Researcher: The target is the Fe-S assembly protein IscX from Actinomycetes.

Target sequence: MRWTDIQQIAARLAAKHPDRAPLSVEFPEVRDLVIGLEGFSDDPARYNVRILESIQLAWSDRRNGSDASNGSGGKD

Starting antibody Fv, with heavy (HC) and light (LC) chains each numbered sequentially: VH: QVQLVQSGAEVKKPGASVKVSCKAFGYTFTDHLMHWVRQAPGQGLEWVGWIYPGRVVTRYAQKFQGRVTMTRDTSISTAYMELSRLRSDDTAVYYCARALNLDTIAFDSWGQGTMVTVSS VL: DIQMTQSPSSVSASVGDRVTIACQASQYIGNYLNWYQQRPGKAPQLLIYKASTLHSGVPSRFSGSGSGTDFTLTINSLQPEDFATYYCQQYEDLALTFGGGTKLEIK

Predicted structure:
Amino acid sequence: MRWTDIQQIAARLAAKHPDRAPLSVEFPEVRDLVIGLEGFSDDPARYNVRILESIQLAWSDRRNGSDASNGSGGKD
Amino acid sequence: QVQLVQSGAEVKKPGASVKVSCKAFGYTFTDHLMHWVRQAPGQGLEWVGWIYPGRVVTRYAQKFQGRVTMTRDTSISTAYMELSRLRSDDTAVYYCARALNLDTIAFDSWGQGTMVTVSS
Amino acid sequence: DIQMTQSPSSVSASVGDRVTIACQASQYIGNYLNWYQQRPGKAPQLLIYKASTLHSGVPSRFSGSGSGTDFTLTINSLQPEDFATYYCQQYEDLALTFGGGTKLEIK
Repeated sequence: MRWTDIQQIAARLAAKHPDRAPLSVEFPEVRDLVIGLEGFSDDPARYNVRILESIQLAWSDRRNGSDASNGSGGKD
Repeated sequence: QVQLVQSGAEVKKPGASVKVSCKAFGYTFTDHLMHWVRQAPGQGLEWVGWIYPGRVVTRYAQKFQGRVTMTRDTSISTAYMELSRLRSDDTAVYYCARALNLDTIAFDSWGQGTMVTVSS
Repeated sequence: DIQMTQSPSSVSASVGDRVTIACQASQYIGNYLNWYQQRPGKAPQLLIYKASTLHSGVPSRFSGSGSGTDFTLTINSLQPEDFATYYCQQYEDLALTFGGGTKLEIK
């Protein structure tokens, strides 16, 4: 599973962290959570902030119930 | 197929606000980022920002932070861009554009454009 | 922000010619690069995404190449309908930016 497998990564994060609010997870932690996934087999440094945002958004789509999102753009 | 239909041209005075609408047809509105891109007369393309209608998440270009608000109404598959404290250099055609998917930010469908003219 | 520099700013060519348009990013963007065609008075249309993937319905005379910082759009066997302005756009950064455009004139 590589950085570019956005939907697979998002599914695994949703399954492993059902109690997290994905849109509240900062990009450095998103990176670290992905690296920590079982079956992750890409270069840990071969990410960019664009990929981390895509993962965060795809992860939020797989929400476990009442996941909160902030549309104001003024958050963390 | 996929179609984006925008509201009509606007003429505004400096200091006013404008709200442009973009109605989406032919796809699941909540599954794609909706971007806004503008083009001043005779000039190139400039990204304004995006909204993710499914989660109501936004990101704005730094230049527009504090002056732009993007919203949507999922019941009518319509996105909105409101730009406040208008200046003459905000005169442009404003496009809505759909991103292909969350991981490929390529604009595979565009609205027809809305001319916004700001003049004293 | 990542600056995108297109060259040339304009080019004149004849039907049947091969035309090459360059796009250079101010920093590494991998293959996070798209190309658009804009005909006069019209909205832009997607030609190529991920640097080299041809969008559905785009004629095969269009091709994209490059990675990292240097990218090329090539039009083989130029046709009259290819008269337009061409833009590159990067999405590696959270702030999306376009090149300044290349106007293609056909005789």

Modeller: All structures and binding effects discussed here are computed predictions rather than measurements.

Researcher: The first candidate is HC L33R + HC D103L. What does it do?

Modeller: HC L33, in CDR-H1, just grazes target L57, while HC D103, in CDR-H3, rests against target I6. The pair is predicted to destabilize the complex greatly, and no reliable binding pose emerges. Arginine may be hard to accommodate beside a hydrophobic target residue, but the effects of the two changes cannot be separated.

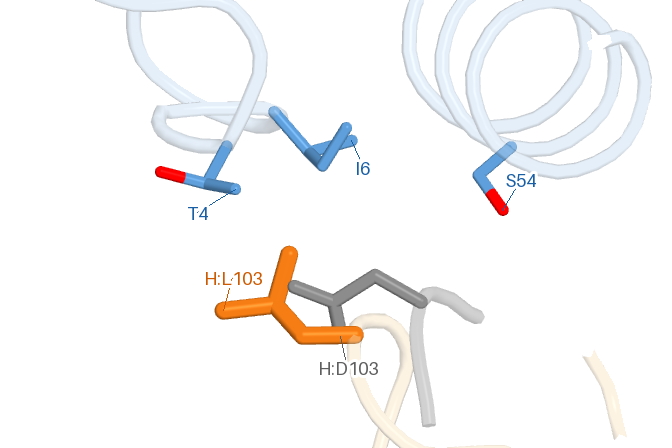
HC D103L is overlaid on the baseline pose, with the old side chain gray, the new one orange, and target T4, I6 and S54 blue. In every panel, a dashed line is a polar contact in that particular model; the text counts only contacts that most of the models share.

Researcher: What about HC Y52K, in CDR-H2?

Modeller: The tyrosine lies against target D61 and hydrogen-bonds to it. Lysine brings a large predicted loss, with no dependable placement of the antibody. Although a positive charge might seem suited to aspartate, a flexible lysine probably cannot replace a ring that both packs and holds a hydroxyl in position.

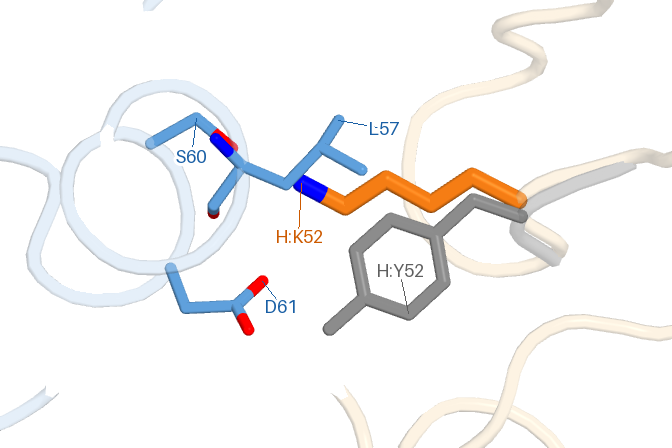
HC Y52K is superimposed on the baseline pose beside target L57, S60 and D61.

Researcher: How does HC T58H fare in the same loop?

Modeller: HC T58 makes only glancing contact with target S72 and G73. Histidine is computed to be strongly unfavorable, leaving the pose uncertain. Such faint contacts do not explain so large an effect.

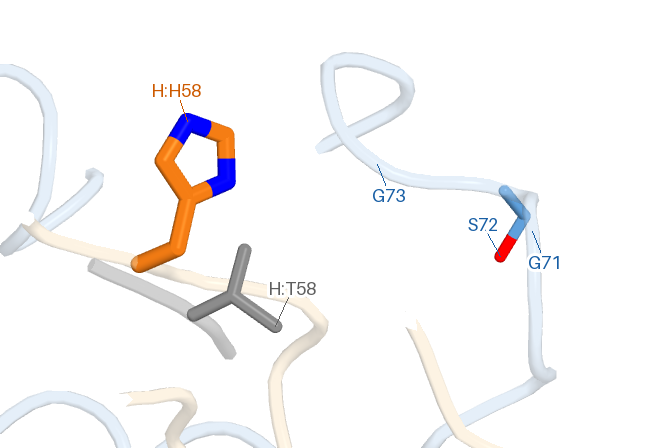
HC T58H is shown with target G71, S72 and G73.

Researcher: What happens with HC L102I + LC Y32A?

Modeller: HC L102, in CDR-H3, sits against target L57 and A58, and its backbone hydrogen-bonds to target S54. LC Y32, in CDR-L1, covers target R50 and I51. This candidate comes out far behind in the prediction and has no trustworthy pose. Isoleucine branches closer to the backbone and alanine removes a ring, so either could disrupt packing.

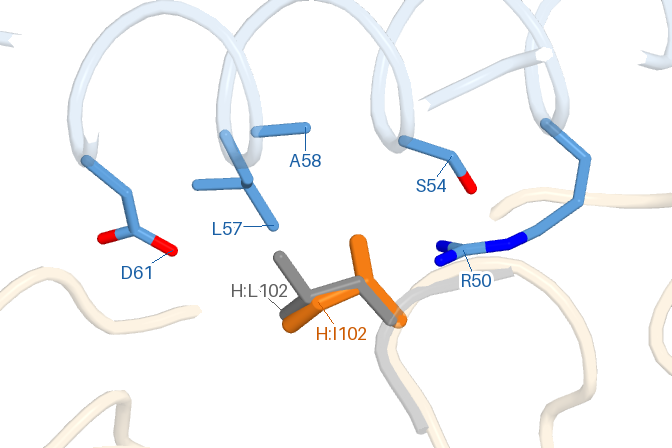
HC L102I is placed on the baseline pose among target R50, S54, L57, A58 and D61.

Researcher: And HC L102W + LC Y32V, at those same positions?

Modeller: Again, the leucine meets target S54, L57 and A58, and the tyrosine meets target R50 and I51. The predicted loss is large, and the binding arrangement is unresolved. Tryptophan may crowd the target helix, or valine may cover too little of it; neither change is tested alone.

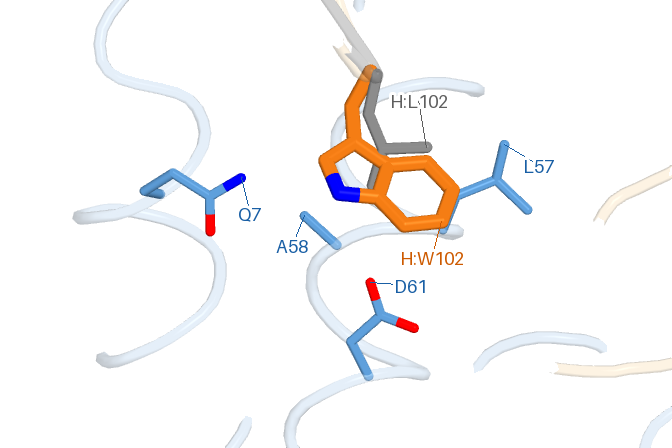
HC L102W is overlaid on the baseline pose near target Q7, L57, A58 and D61.

Researcher: What does LC L94W do in CDR-L3?

Modeller: LC L94 nestles against target V49 and E53. Tryptophan is predicted to destabilize the complex severely, with no credible pose to inspect. A space that accommodates leucine may simply be too tight for a rigid double ring.

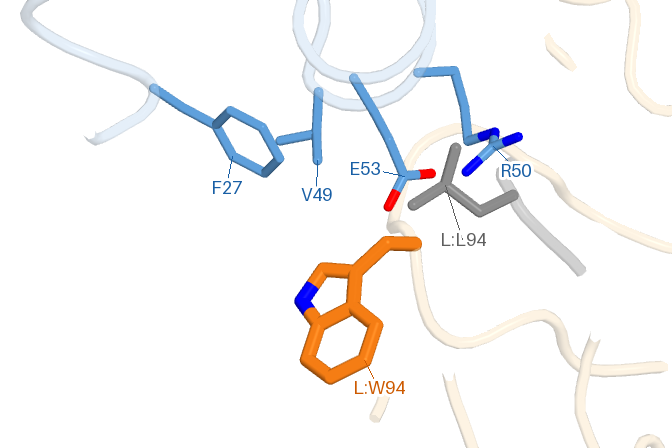
LC L94W appears with target F27, V49, R50 and E53.

Researcher: How about HC L102Q on its own?

Modeller: This replaces the side chain lying on target L57 and A58. It is computed to be highly unfavorable, and the antibody cannot be placed reliably. Glutamine could in principle keep the backbone bond to target S54, so the likelier problem is a polar amide against a nonpolar patch.

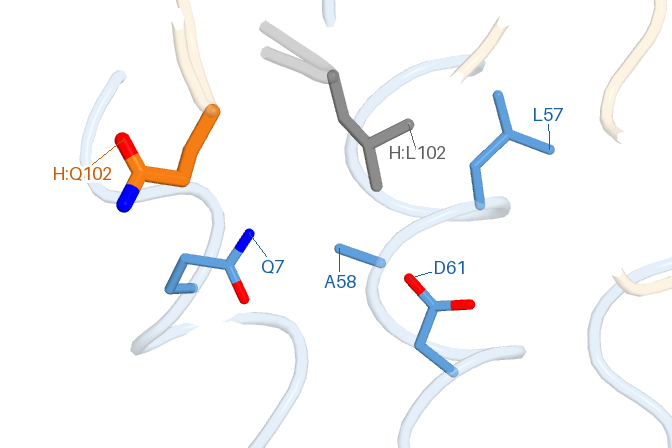
HC L102Q is superimposed on the baseline pose with target Q7, L57, A58 and D61.

Researcher: What is the outcome for HC V56G?

Modeller: HC V56, in CDR-H2, only brushes target S69. Glycine comes out ahead in the prediction, so this candidate becomes the baseline. The glycine has no persistent target contact, and the pose shifts. Its backbone freedom may let the loop settle more comfortably, though direct contacts do not account for the gain.

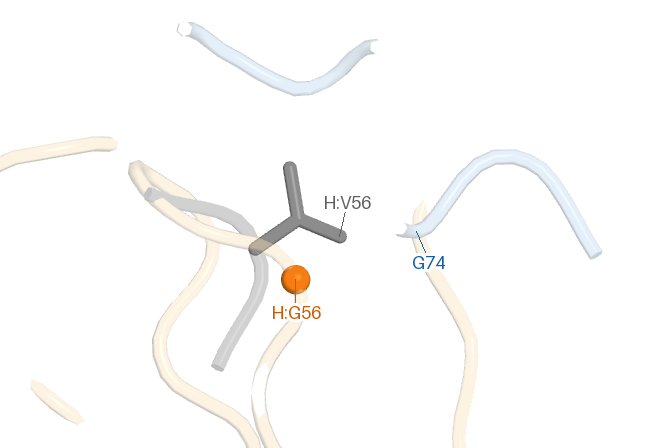
HC V56G is shown with target G74.

Researcher: On that baseline, what does HC R59Y do?

Modeller: HC R59, also in CDR-H2, forms a salt bridge with target E53. Tyrosine gives a large predicted loss and no reliable pose. A neutral ring cannot reproduce the charge pairing, which suggests that this salt bridge helps anchor the antibody.

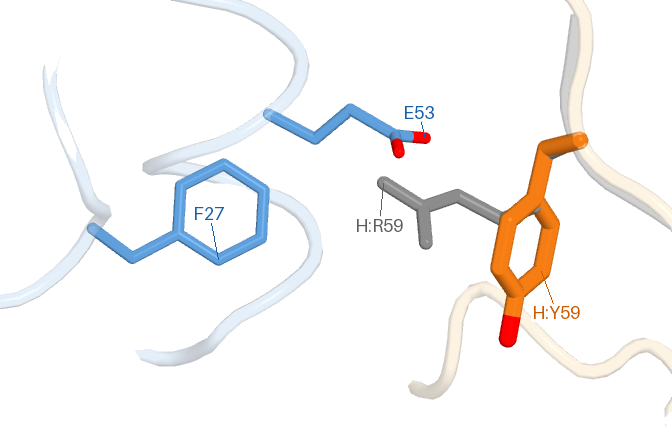
HC R59Y is laid over the baseline pose beside target F27 and E53.

Researcher: What about HC I105W, in CDR-H3?

Modeller: The isoleucine leans on target R50. Tryptophan is predicted to stabilize the complex and is carried forward. It keeps that packing and adds a hydrogen bond to target S54. The indole probably suits this site because it offers both a broad face to the arginine and a polar group to the neighboring helix surface.

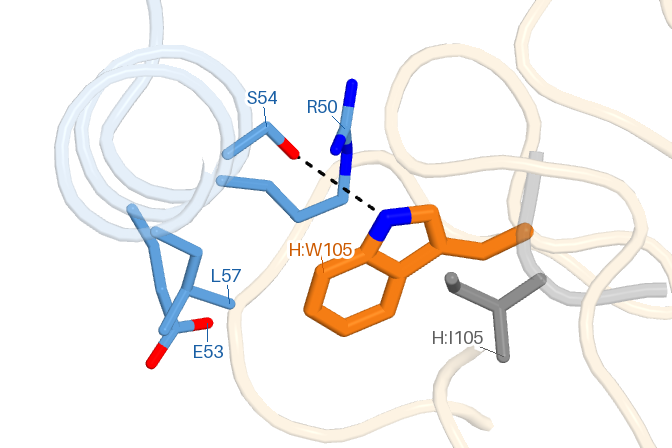
HC I105W is drawn among target R50, E53, S54 and L57.

Researcher: How does LC G30D compare with that baseline?

Modeller: LC G30, in CDR-L1, has no lasting contact with the target. Aspartate yields a predicted gain and joins the baseline. It forms a salt bridge with R46 in a target loop, while HC D103 gains a backbone hydrogen bond to target R50. The likely benefit is a new charge pair from a previously unused position.

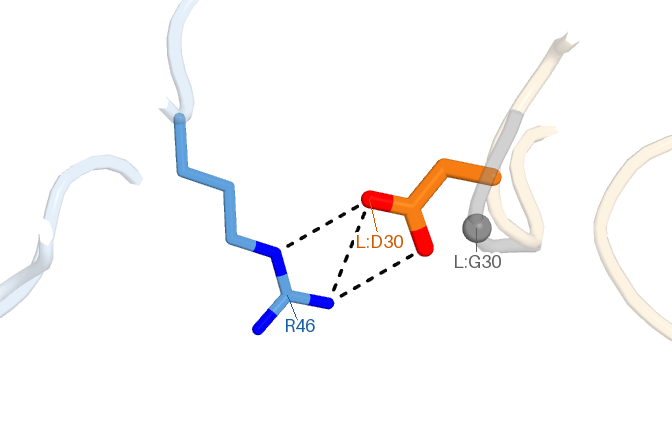
LC G30D is pictured with target R46.

Researcher: What happens with LC Y91D + LC E92S, in CDR-L3?

Modeller: LC Y91 lies against target R50 and makes a backbone hydrogen bond to it. LC E92 contacts target N48 through packing and both backbone and side-chain hydrogen bonds. Together the changes are computed to be favorable, and both are kept.

LC D91 retains the backbone bond and forms a salt bridge with target R50, whereas LC S92 only skims target N48, V49 and R50. Elsewhere, HC L102 gains a backbone bond to target R50, HC W105 reaches target E53, and LC Y32 trades packing on target I51 for R50. The new charge pair plausibly outweighs the lost contacts, but this candidate does not isolate either change.

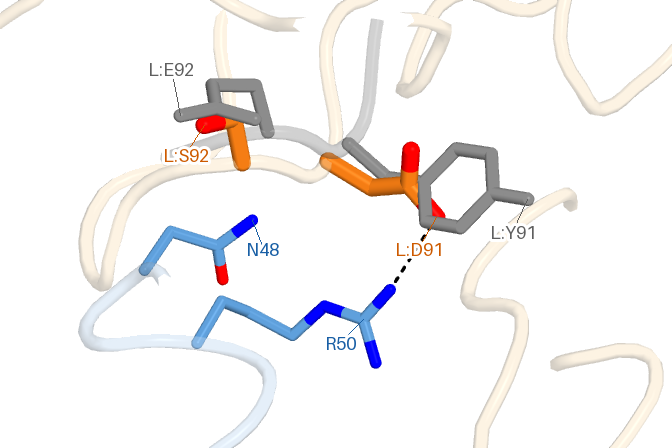
LC Y91D + LC E92S is shown with target N48 and R50.

Researcher: What does HC Y52T + HC L102I do?

Modeller: HC Y52 now rests on target L57 and D61, hydrogen-bonding to the latter. HC L102 touches target A58 and makes backbone bonds to target R50 and S54. The pair falls far behind the baseline in the prediction, without a convincing pose. Threonine probably lacks tyrosine's reach, and isoleucine may distort CDR-H3, but their shares of the loss are unknown.

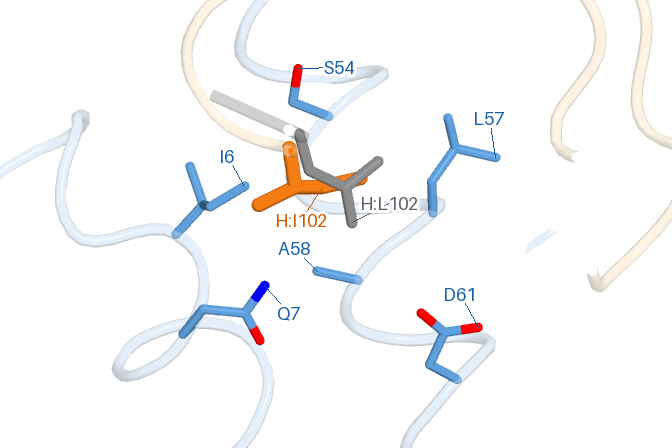
HC L102I is overlaid on the baseline pose with target I6, Q7, S54, L57, A58 and D61.

Researcher: And HC W105Y?

Modeller: The tryptophan spans target R50 and E53 and hydrogen-bonds to target S54. Tyrosine is predicted to be roughly neutral, so the baseline keeps tryptophan. The new ring still lies on target R50 but hydrogen-bonds to target E53 instead. HC R55 loses its packing with target N64, as does HC V57 with target L57. Either aromatic side chain seems able to combine packing with a polar contact here.

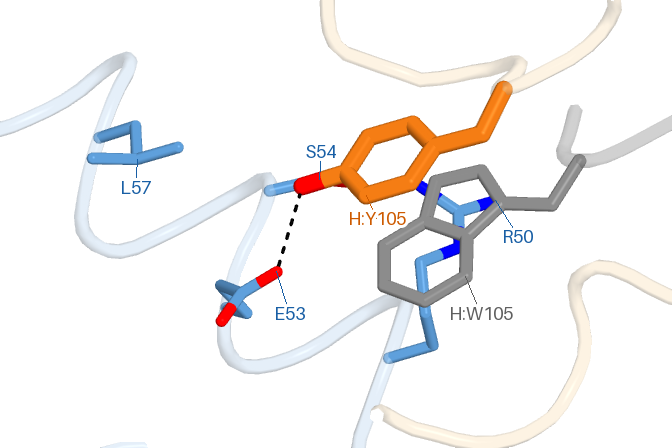
HC W105Y appears beside target R50, E53, S54 and L57.

Researcher: How does LC D91T fare?

Modeller: The aspartate holds target R50 through a salt bridge and a backbone hydrogen bond. Threonine is predicted to destabilize the complex. Of those two links, only the backbone bond survives. LC Y32 regains target I51, but packing is lost between HC R55 and target N64 and between HC W105 and target E53. This single change supports the idea that negative charge matters at LC position 91.

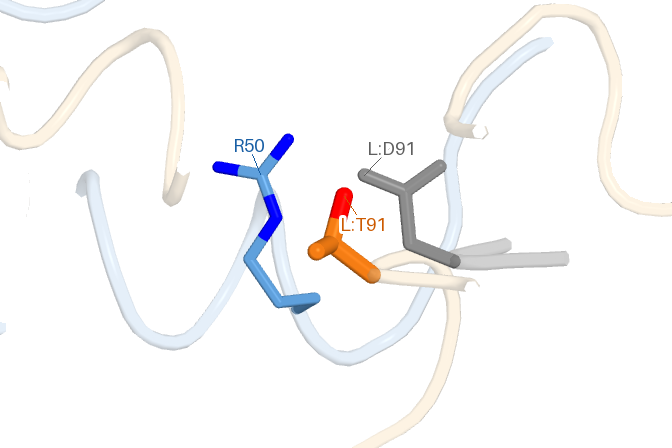
LC D91T is drawn with target R50.

Researcher: What about HC L102Y?

Modeller: The leucine sits on target A58, with backbone bonds to target R50 and S54. Tyrosine is computed to be unfavorable. It keeps both bonds and contacts target L57 and A58. HC W105 also reaches target L57, and HC R72 gains packing and a salt bridge with target D76, yet HC Y52 and HC V57 both lose target L57. The larger ring may displace CDR-H2 from the helix, at a cost the added contacts do not repay.

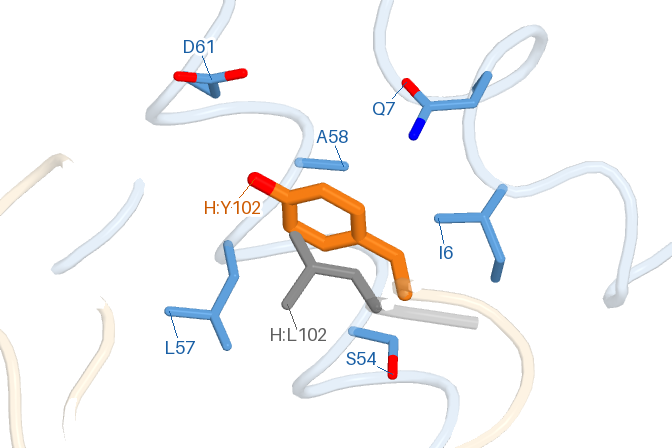
HC L102Y is shown among target I6, Q7, S54, L57, A58 and D61.

Researcher: What is predicted for HC R59Y + LC S92D?

Modeller: HC R59 lies along target E53 and forms a salt bridge with it, while LC S92 lightly touches target N48, V49 and R50. The result is a large predicted loss, with the pose undetermined. HC R59Y was strongly unfavorable alone on an earlier baseline, so removing that bridge could be explanation enough. The effect of LC S92D remains unknown.

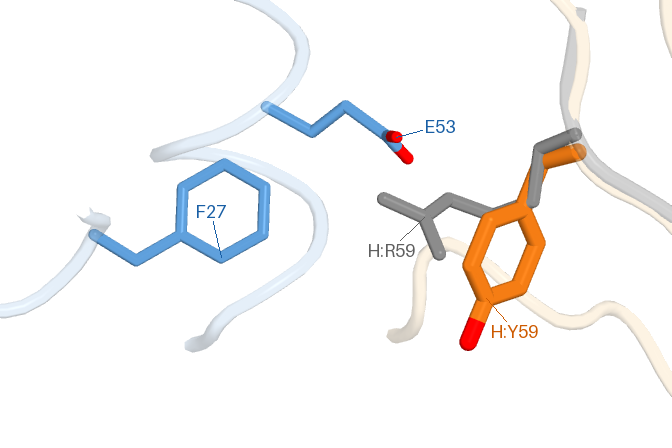
HC R59Y is superimposed on the baseline pose near target F27 and E53.

Researcher: How does LC D91W compare?

Modeller: The baseline aspartate has its salt bridge and backbone bond to target R50. Tryptophan comes out behind in the prediction. It preserves the backbone bond and replaces the charge pair with packing, and the pose moves. HC D103 gains a hydrogen bond to target Q7, and LC D93 a backbone bond to target R50. However, HC Y52 and HC V57 leave target L57, and HC L102 loses its backbone bond to target R50. From this position, the arginine appears better served by an opposite charge than by a ring.

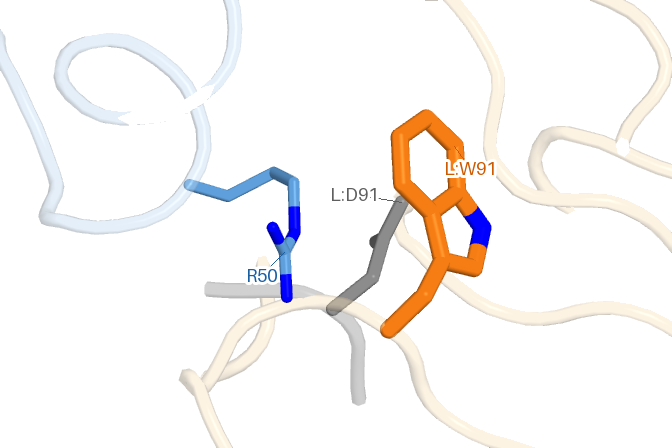
LC D91W is pictured with target R50.

Researcher: Which design is best overall?

Modeller: The one carrying HC V56G + HC I105W + LC G30D + LC Y91D + LC E92S. It comes out far ahead of the start in the prediction, and its interface is modelled with confidence.

Its sequence is: VH: QVQLVQSGAEVKKPGASVKVSCKAFGYTFTDHLMHWVRQAPGQGLEWVGWIYPGRGVTRYAQKFQGRVTMTRDTSISTAYMELSRLRSDDTAVYYCARALNLDTWAFDSWGQGTMVTVSS VL: DIQMTQSPSSVSASVGDRVTIACQASQYIDNYLNWYQQRPGKAPQLLIYKASTLHSGVPSRFSGSGSGTDFTLTINSLQPEDFATYYCQQDSDLALTFGGGTKLEIK

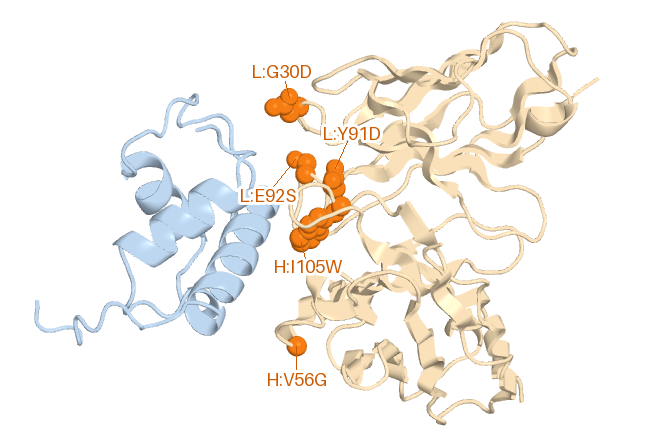
The whole final complex is shown with the target pale blue, the binder pale orange and the side chains that differ from the start as orange spheres.

Researcher: So what does this target want from a binder?

Modeller: The predictions favor close packing along the target helix from V49 to N64, supported by complementary charges. That means aspartate at LC 30 for target R46, aspartate at LC 91 for target R50, and arginine at HC 59 for target E53. At HC 105 they favor an aromatic side chain that can hydrogen-bond, with tryptophan and tyrosine about equal. They also prefer tyrosine at HC 52 against target L57 and D61, leucine at HC 102 and LC 94, and glycine at HC 56. Serine at LC 92 is supported only in combination with LC D91.

The predictions argue against removing the charge at HC 59 or LC 91, putting lysine at HC 52, or replacing those two leucines with bulky rings. They also disfavor glutamine at HC 102 and, for reasons the contacts leave unclear, histidine at HC 58. New contacts appear most useful when they leave CDR-H2 seated on target L57.